# Editing a minibinder against a SUI1 domain-containing protein

The target was a SUI1 domain-containing protein from unclassified Candidatus Omnitrophota.

Target sequence: MIDIPDTIFSKNEKGECLCFKCRQPVDICVCPSFDPNKPKVDLYRPVLKVDKECRKGKVVVLIEGLPDDKVYLKELAKKLKIKTGSGGTYFIIDNQGVIEIQGEKKEIIKEVLRSEGLTIN

Starting binder: QSLEDMSIDELKKLYKIIEELEDMWFMLMMNTSENDPEFKRISRWENFYMYKGFEILDVIKRKLQ

In silico complex, binder last:
Amino acid sequence: MIDIPDTIFSKNEKGECLCFKCRQPVDICVCPSFDPNKPKVDLYRPVLKVDKECRKGKVVVLIEGLPDDKVYLKELAKKLKIKTGSGGTYFIIDNQGVIEIQGEKKEIIKEVLRSEGLTIN
Amino acid sequence: QSLEDMSIDELKKLYKIIEELEDMWFMLMMNTSENDPEFKRISRWENFYMYKGFEILDVIKRKLQ
Repeated sequence: MIDIPDTIFSKNEKGECLCFKCRQPVDICVCPSFDPNKPKVDLYRPVLKVDKECRKGKVVVLIEGLPDDKVYLKELAKKLKIKTGSGGTYFIIDNQGVIEIQGEKKEIIKEVLRSEGLTIN
Repeated sequence: QSLEDMSIDELKKLYKIIEELEDMWFMLMMNTSENDPEFKRISRWENFYMYKGFEILDVIKRKLQ
């Protein structure tokens, strides 16, 4: 059983956690979003599906066939949320990444995916 | 206690805990409107734990070399 050691977090005199890069309190930190090592995205051809049937008339776009990489999926989902203004999530099924975005946002989603280097049909 | 002083097994357990914390902030971020006053704060905490997770993974990678 391992507790989180307090010493792995830097804190100021008020007890506020400090960003390890800029040393400012986290609540005012302006460091950019984490930019992970990217998978070889040219190997992936994700497919977009629109799901209306089980959601009481609400529309969800599913992006299937993405890399099986949690960090990549989270960062992509965050970009999609910002660009679409819609909520969403990710999950991994059968060693493939899937992102779900609320709303009829298929064209905006395609633009973001292409800008990330993914091949969209 | 420095991350460098921890064993690889301890670091893997720590990473799992940090990832769970980051995942909590991620899910909260994804369910919070960009117009909500709390959105920027939520995003900053998610980013903080993401970077901490990366730092731990980097230490593990160096110890395996």

All structures and binding changes described here were computed predictions, not laboratory measurements.

## R44S/M50R

Once R44S/M50R was introduced, binding was expected to decrease sharply relative to the parent, the starting design. In binder helix 2, Ser44 kept Arg44's hydrogen bond to the target's Cys29 backbone but exchanged contacts with target Asp27 and Ile28 for Val26. Met50 had rested against target Phe34, Val71 and Lys74, whereas Arg50 formed a salt bridge with target Glu75. Binder Phe26 and Met30 also lost packing, which the new charge pair may not have repaid.

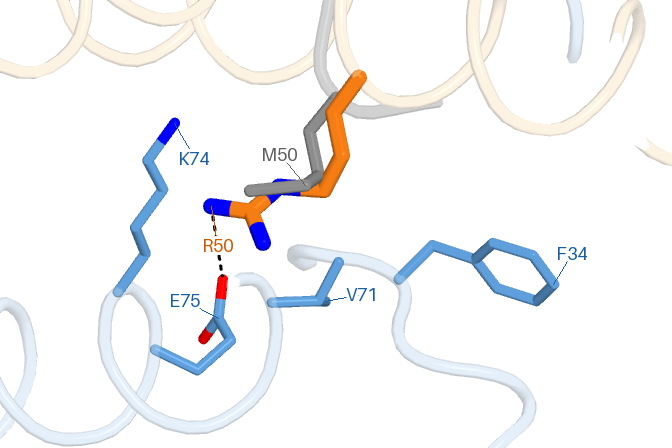
M50R with target Phe34, Val71, Lys74 and Glu75, showing the old side chain in gray, the new in orange and target residues in blue. In every panel, a dashed line is a polar contact in that particular model; the text goes by what most predictions agree on, which may be fewer bonds.

## K13E/E34L/R44S

Following K13E/E34L/R44S, the binder was predicted to bind more strongly, and this mutant became the parent. In the binder's connecting loop, Leu34 gave up Glu34's salt bridge to target Lys81 but lay against Lys81, Ile82 and Gly85. Leucine plausibly suited the nonpolar surface of an isoleucine and a lysine's carbon chain. Binder Ser44 again met target Val26, and position 13 in helix 1 made no lasting contact. No single edit could be credited.

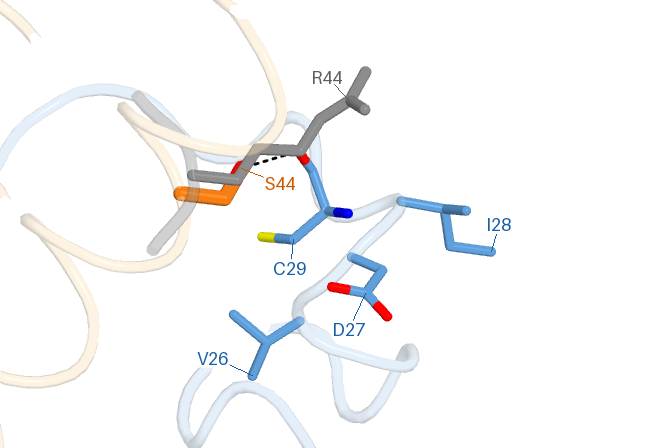
R44S with target Val26, Asp27, Ile28 and Cys29.

## L21I/M27V/M50R

With L21I/M27V/M50R in place, predicted binding fell, and the parent was kept. In binder helix 1, position 21 still only grazed target Ile4, and position 27 remained without a steady partner. Arg50 left target Val71, paired with Glu75 and hydrogen-bonded to Ser33 and the Phe34 backbone. It also approached the positive target Lys78, against which binder Phe26 and Glu46 stopped packing. Those costs may have outweighed the added polar bonds.

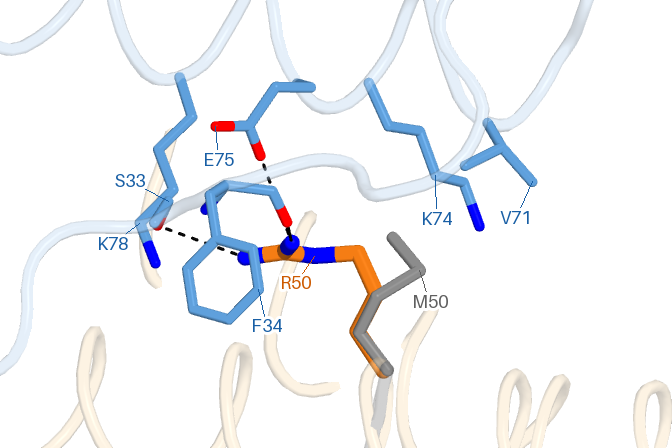
M50R with target Ser33, Phe34, Val71, Lys74, Glu75 and Lys78.

## E13K/N47Y/Y51M

The E13K/N47Y/Y51M mutant was expected to bind less well than the parent and was dropped. In binder helix 2, Asn47 had hydrogen-bonded to the backbones of target Pro32 and Phe34. Tyr47 spread over target Cys31, Pro32 and Ser33 but kept only the Pro32 bond. Met51 retained Tyr51's contact with target Phe20 and lost Phe34, while binder Lys13 found no regular partner. Loosening around target Phe34 was a possible cause.

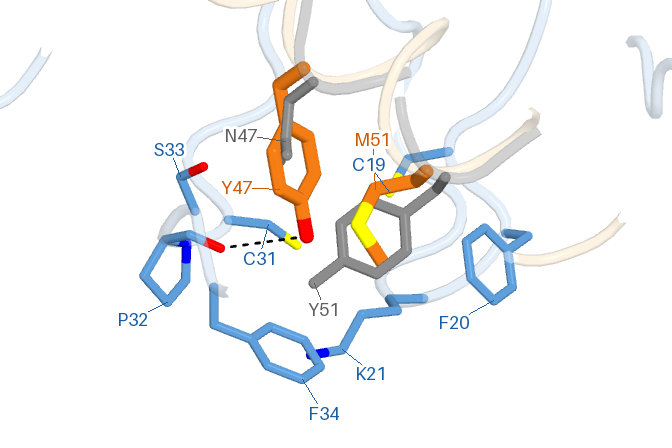
N47Y/Y51M with target Cys19, Phe20, Lys21, Cys31, Pro32, Ser33 and Phe34.

## F26D/M29Q/K40E

Following F26D/M29Q/K40E, modelled binding was far weaker, and the edits were discarded. The mutant could not be placed reliably on the target. In the parent, Phe26 of helix 1 lay among target Lys74, Ala77, Lys78 and Tyr90, Met29 met target Lys78, and Lys40 of helix 2 met target Val30. The lysine-rich patch may have needed nonpolar cover more than another negative charge.

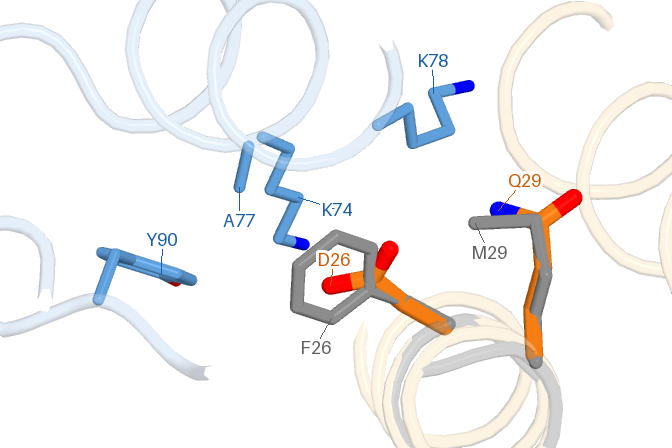
F26D/M29Q laid onto the parent's pose, with target Lys74, Ala77, Lys78 and Tyr90.

## M30Q/R41K/F48Y

With M30Q/R41K/F48Y in place, predicted binding fell steeply, so the parent stood. No dependable complex emerged. Binder Met30, at the end of helix 1, had nestled against target Ala77, Lys81 and Gly88. In helix 2, Arg41 had paired with target Asp27, and Phe48 had covered target Phe9 and Val26. Glutamine and tyrosine added polar groups at two nonpolar contacts, a plausible penalty despite their similar sizes.

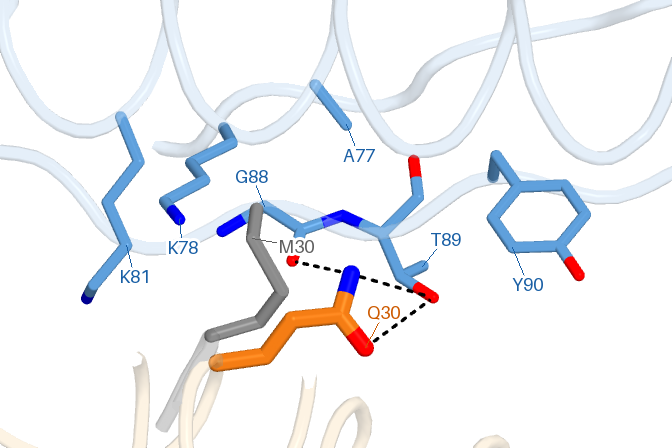
M30Q with target Ala77, Lys78, Lys81, Gly88, Thr89 and Tyr90.

## Q1K/E19K/F48E

Once Q1K/E19K/F48E was made, binding was expected to decrease, and the parent was retained. Binder residue 1 lost its backbone hydrogen bond to target Thr7. In helix 1, Glu19 had brushed target Lys70, whereas Lys19 put a positive charge near target Lys74. Glu48 kept contact with target Phe9 and Val26, added Cys19 and Phe20, and bonded to the Phe20 backbone. Charge repulsion, or a carboxylate in hydrophobic surroundings, could have outweighed those additions.

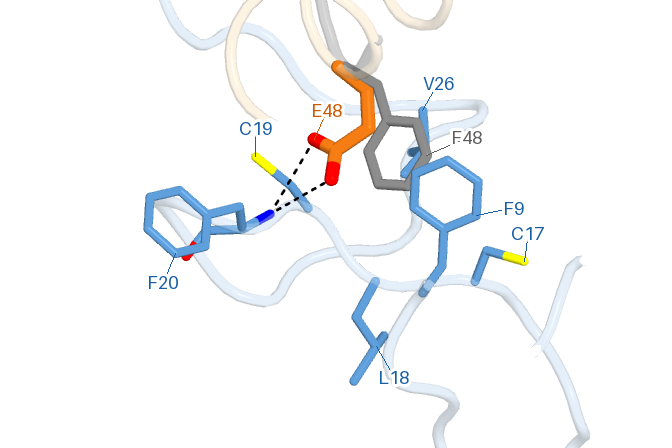
F48E with target Phe9, Cys17, Leu18, Cys19, Phe20 and Val26.

## E13K/L34E/M50L

Following E13K/L34E/M50L, the binder was predicted to bind much more weakly, and the mutant was set aside. Binder Glu34 recovered its salt bridge to target Lys81 but lost Ile82 and Gly85. Leu50 lacked methionine's contact with target Val71 and only skimmed Phe34, Glu75 and Lys78. Binder Lys13 had no steady contact, and Lys40 left target Val30. The restored salt bridge apparently did not compensate for the lost packing.

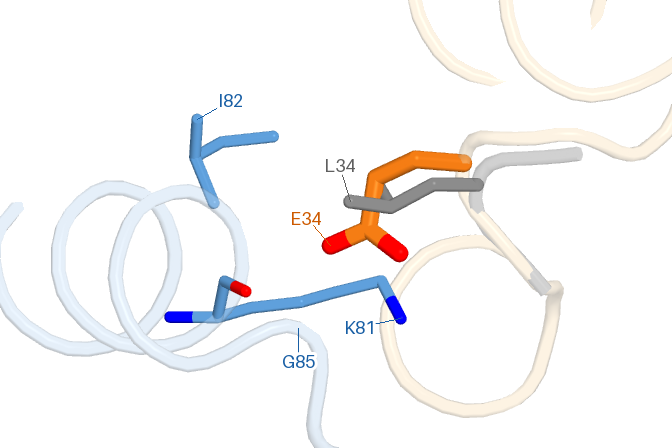
L34E with target Lys81, Ile82 and Gly85.

## S2G/L14I/E46R

With S2G/L14I/E46R in place, computed binding fell sharply, leaving the parent unchanged. Glu46 in binder helix 2 had formed a salt bridge with target Lys78 despite the nearby Glu75, but Arg46 hardly reached either. The binder shifted, with helix 1 position 14 moving from target Ile8 to Ile2 and Gly2 grazing target Thr7. Binder Asp23 and Phe26 both lost target Lys74. The charge reversal was a plausible cause, though it was not tested alone.

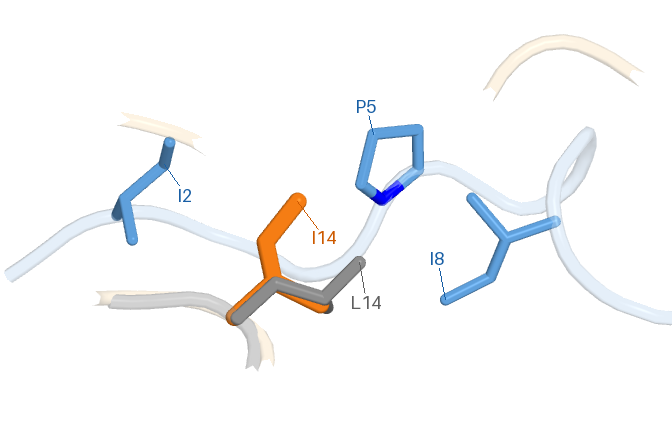
L14I with target Ile2, Pro5 and Ile8, the parent laid onto the new pose.

## E13K/M30S/F39N

For E13K/M30S/F39N, binding was expected to decrease greatly relative to the parent, which was kept. The mutant's placement was uncertain. Binder Met30 and Phe39, on either side of the connecting loop, had both leaned on target Lys81 and between them reached Ala77, Ile82 and Gly88. Small, polar serine and asparagine probably could not cover that surface. Binder Glu13 had held no steady contact to lose.

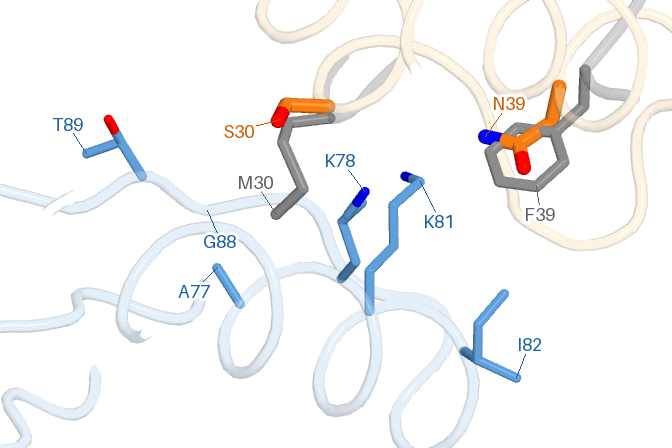
M30S/F39N laid onto the parent's pose, with target Ala77, Lys78, Lys81, Ile82, Gly88 and Thr89.

## T32V/R41D/F54G

Following T32V/R41D/F54G, predicted binding was weaker, and the edits were dropped. Val32 in the binder loop kept the bond to target Lys81, which ran through the backbone. Asp41 lost arginine's salt bridge to target Asp27. In helix 2, Gly54 removed a ring that had rested on target Phe34 and Val71, and glycine also tends to destabilize helices. The pose shifted, and binder Gln1, Leu3 and Leu14 lost their contacts around target Thr7 and Ile8.

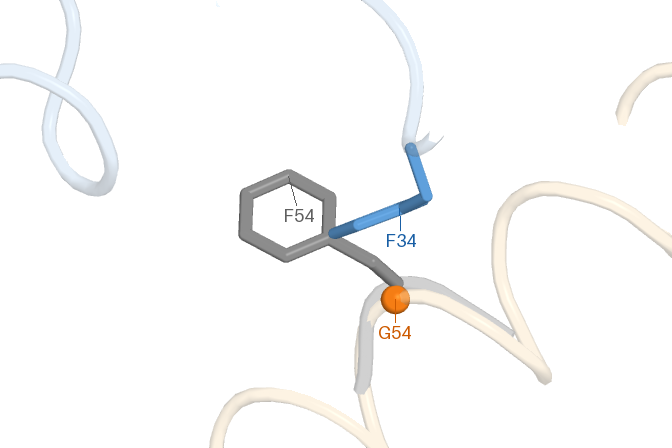
F54G with target Phe34, the parent laid onto the new pose.

## K16E/R41V/M50R

With K16E/R41V/M50R in place, predicted binding rose, and the mutant became the parent. Position 16 in binder helix 1 had no steady contact before or after, and Val41 gave up the salt bridge to target Asp27. Arg50 traded target Val71 for a salt bridge to Glu75, again near Lys78. The binder shifted: Ser43 gained a hydrogen bond to target Lys78 and Asn47 reached target Cys17 and Val26, while some contacts near the target's N-terminus disappeared.

M50R had also appeared in two mutants with weaker predicted binding, so its salt bridge alone did not explain the gain. Releasing target Asp27 may have helped the binder settle differently, although that contact was also lost in the less favorable T32V/R41D/F54G mutant.

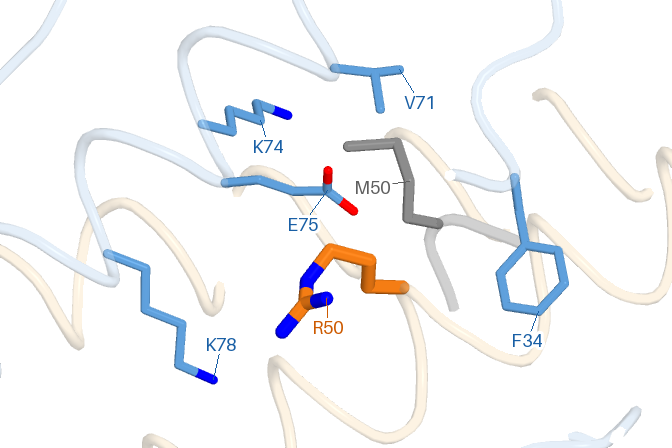
M50R with target Phe34, Val71, Lys74, Glu75 and Lys78.

## E19D/D23E/F26M

Once E19D/D23E/F26M was introduced, binding was expected to drop far below that of the parent, which stayed. No trustworthy pose was found. In the parent's helix 1, Glu19 had grazed target Lys70, Asp23 had paired with target Lys74, and Phe26 had covered target Lys74, Ala77 and Tyr90. The edits preserved charge and nonpolar character, suggesting that side-chain reach or the ring's flat shape mattered.

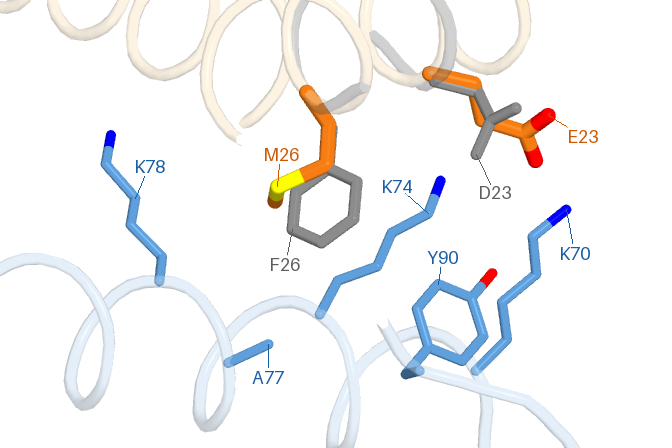
F26M/D23E laid onto the parent's pose, with target Lys70, Lys74, Ala77, Lys78 and Tyr90.

## W45R/Y51M

Following W45R/Y51M, the binder was modelled as binding far more weakly, and neither edit was kept. In binder helix 2, Trp45 had only brushed target Lys11, while Tyr51 had sat against target Cys19, Val26 and Phe34. The mutant adopted a different pose in which neither replacement held a contact. This second setback involving Y51M suggested a role for the aromatic ring, without isolating it.

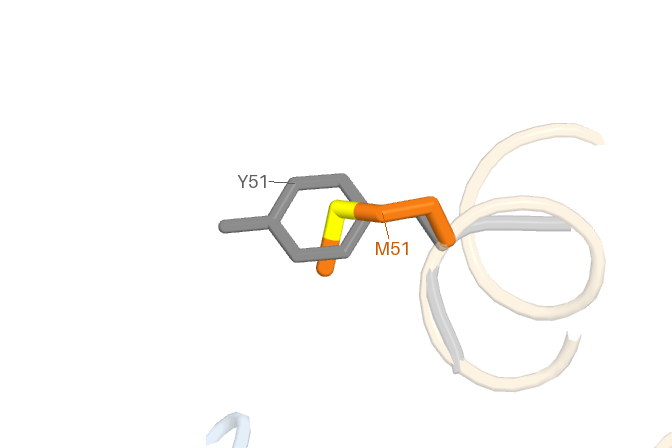
Y51M with the parent laid onto the new pose and no target residue near enough to draw.

## M27V/Y49F

With M27V/Y49F in place, computed binding rose, and both edits entered the parent. Tyr49 in binder helix 2 had lacked a steady contact, but Phe49 settled against target Phe9, as did the neighboring binder Phe48. Removing the hydroxyl plausibly suited this hydrophobic patch. Binder Val27 made no lasting contact, though an indirect contribution could not be excluded.

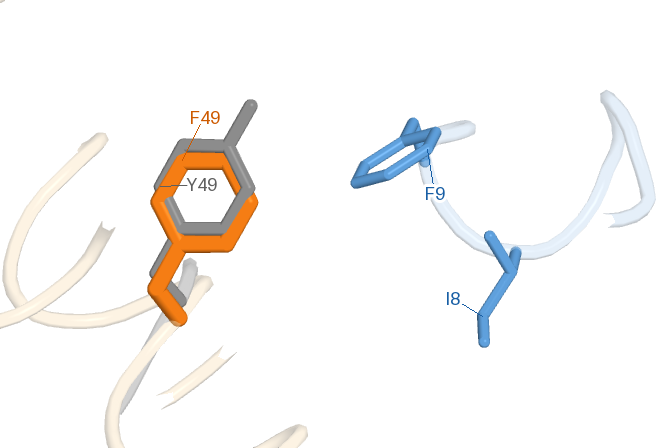
Y49F with target Ile8 and Phe9.

## E22D/S44R/F54N

The E22D/S44R/F54N mutant was expected to bind far less well than the parent and was rejected. Asp22 in binder helix 1 kept the salt bridge to target Lys74 but lost glutamate's packing against it. Arg44 lost serine's hydrogen bond to target Lys11. Phe54 had engaged target Phe20, Phe34 and Val71, whereas Asn54 only skimmed Pro36, Val71 and Glu75. The pose shifted, and binder Glu10, Glu13 and Leu14 left target Ile2. Lost hydrophobic contact probably contributed.

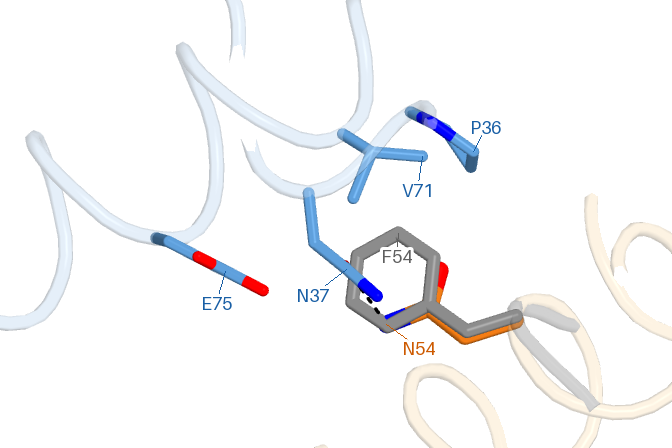
F54N with target Pro36, Asn37, Val71 and Glu75, the parent laid onto the new pose.

## L34E/F39Y/F48N

Following L34E/F39Y/F48N, predicted binding was much weaker, and the parent remained. Binder Leu34 and Phe39 had shared target Lys81, while Phe48 had contacted target Ile8, Phe9, Lys11 and Cys17. The mutant docked differently, with Glu34 grazing target Lys56, Gly57 and Lys58, Tyr39 against target Lys58, and Asn48 unengaged. Adding polarity at two separate patches may have undermined the original site.

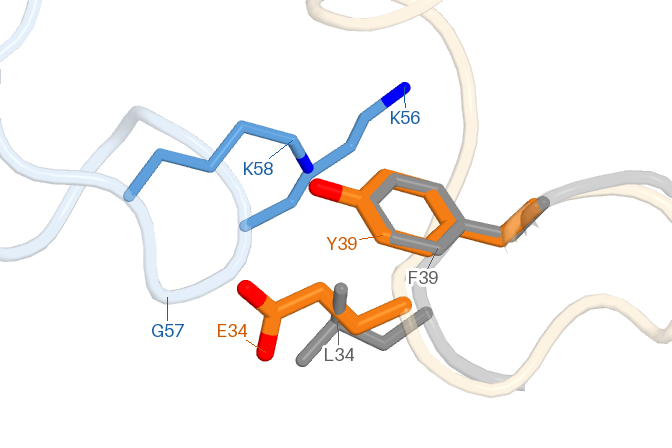
L34E/F39Y with target Lys56, Gly57 and Lys58, the parent laid onto the new pose.

## L14F/E19D/L34K

With L14F/E19D/L34K in place, modelled binding fell steeply, and the edits were discarded. The complex could not be positioned with confidence. Binder Leu14 had fitted among target Ile2, Ile4 and Ile8, and Glu19 had paired with target Lys70. A bulkier ring and a shorter acid might have spoiled those fits, while Lys34 would have replaced leucine's nonpolar contact with a positive charge beside target Lys81.

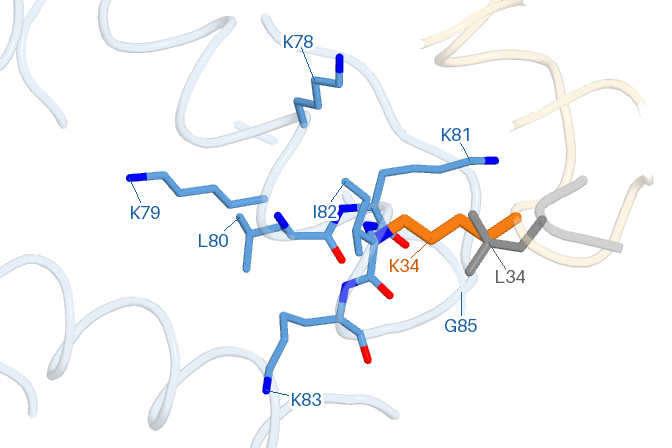
L34K laid onto the parent's pose, with target Lys78 through Lys83 and Gly85.

## The final design and what the predictions favored

The best design was the M27V/Y49F mutant, carrying K13E/K16E/M27V/E34L/R41V/R44S/Y49F/M50R overall. It was predicted to bind far better than the starting binder, with a confidently modelled interface.

Final binder: QSLEDMSIDELKELYEIIEELEDMWFVLMMNTSLNDPEFKVISSWENFFRYKGFEILDVIKRKLQ

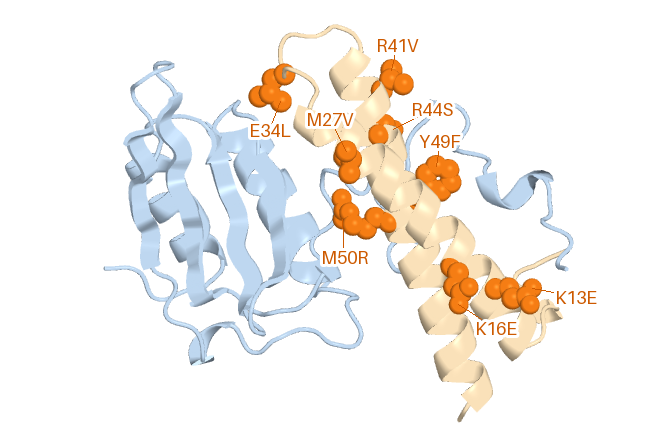
The final complex, with the target in pale blue, the binder in pale orange and side chains that differ from the start as orange spheres.

The predictions favored nonpolar cover for the target's lysine-rich helix. Binder Phe26 lay by target Lys74, Ala77 and Tyr90, Met29 by target Lys78, and Met30, Leu34 and Phe39 around target Lys81. Acids completed this patch: binder Glu19 paired with target Lys70, Glu22 and Asp23 with target Lys74, and Glu46 with target Lys78.

They also favored aromatic side chains at binder positions 48, 49, 51 and 54, facing the target's Phe9, Phe20, Val26 and Phe34, and leucine at binder position 14 against the target's N-terminal isoleucines. Small polar residues at binder positions 43, 44 and 47 supplied hydrogen bonds. Binder Arg50 opposite target Glu75 was favored in only one of the combinations that introduced it.

Because edits came in groups, these preferences remained inferences. The predictions disfavored mutants that made the hydrophobic anchors small or polar, or that put positive charge at binder positions 19, 34 or 46 near the target's lysines. An added salt bridge or hydrogen bond was no dependable substitute for lost packing.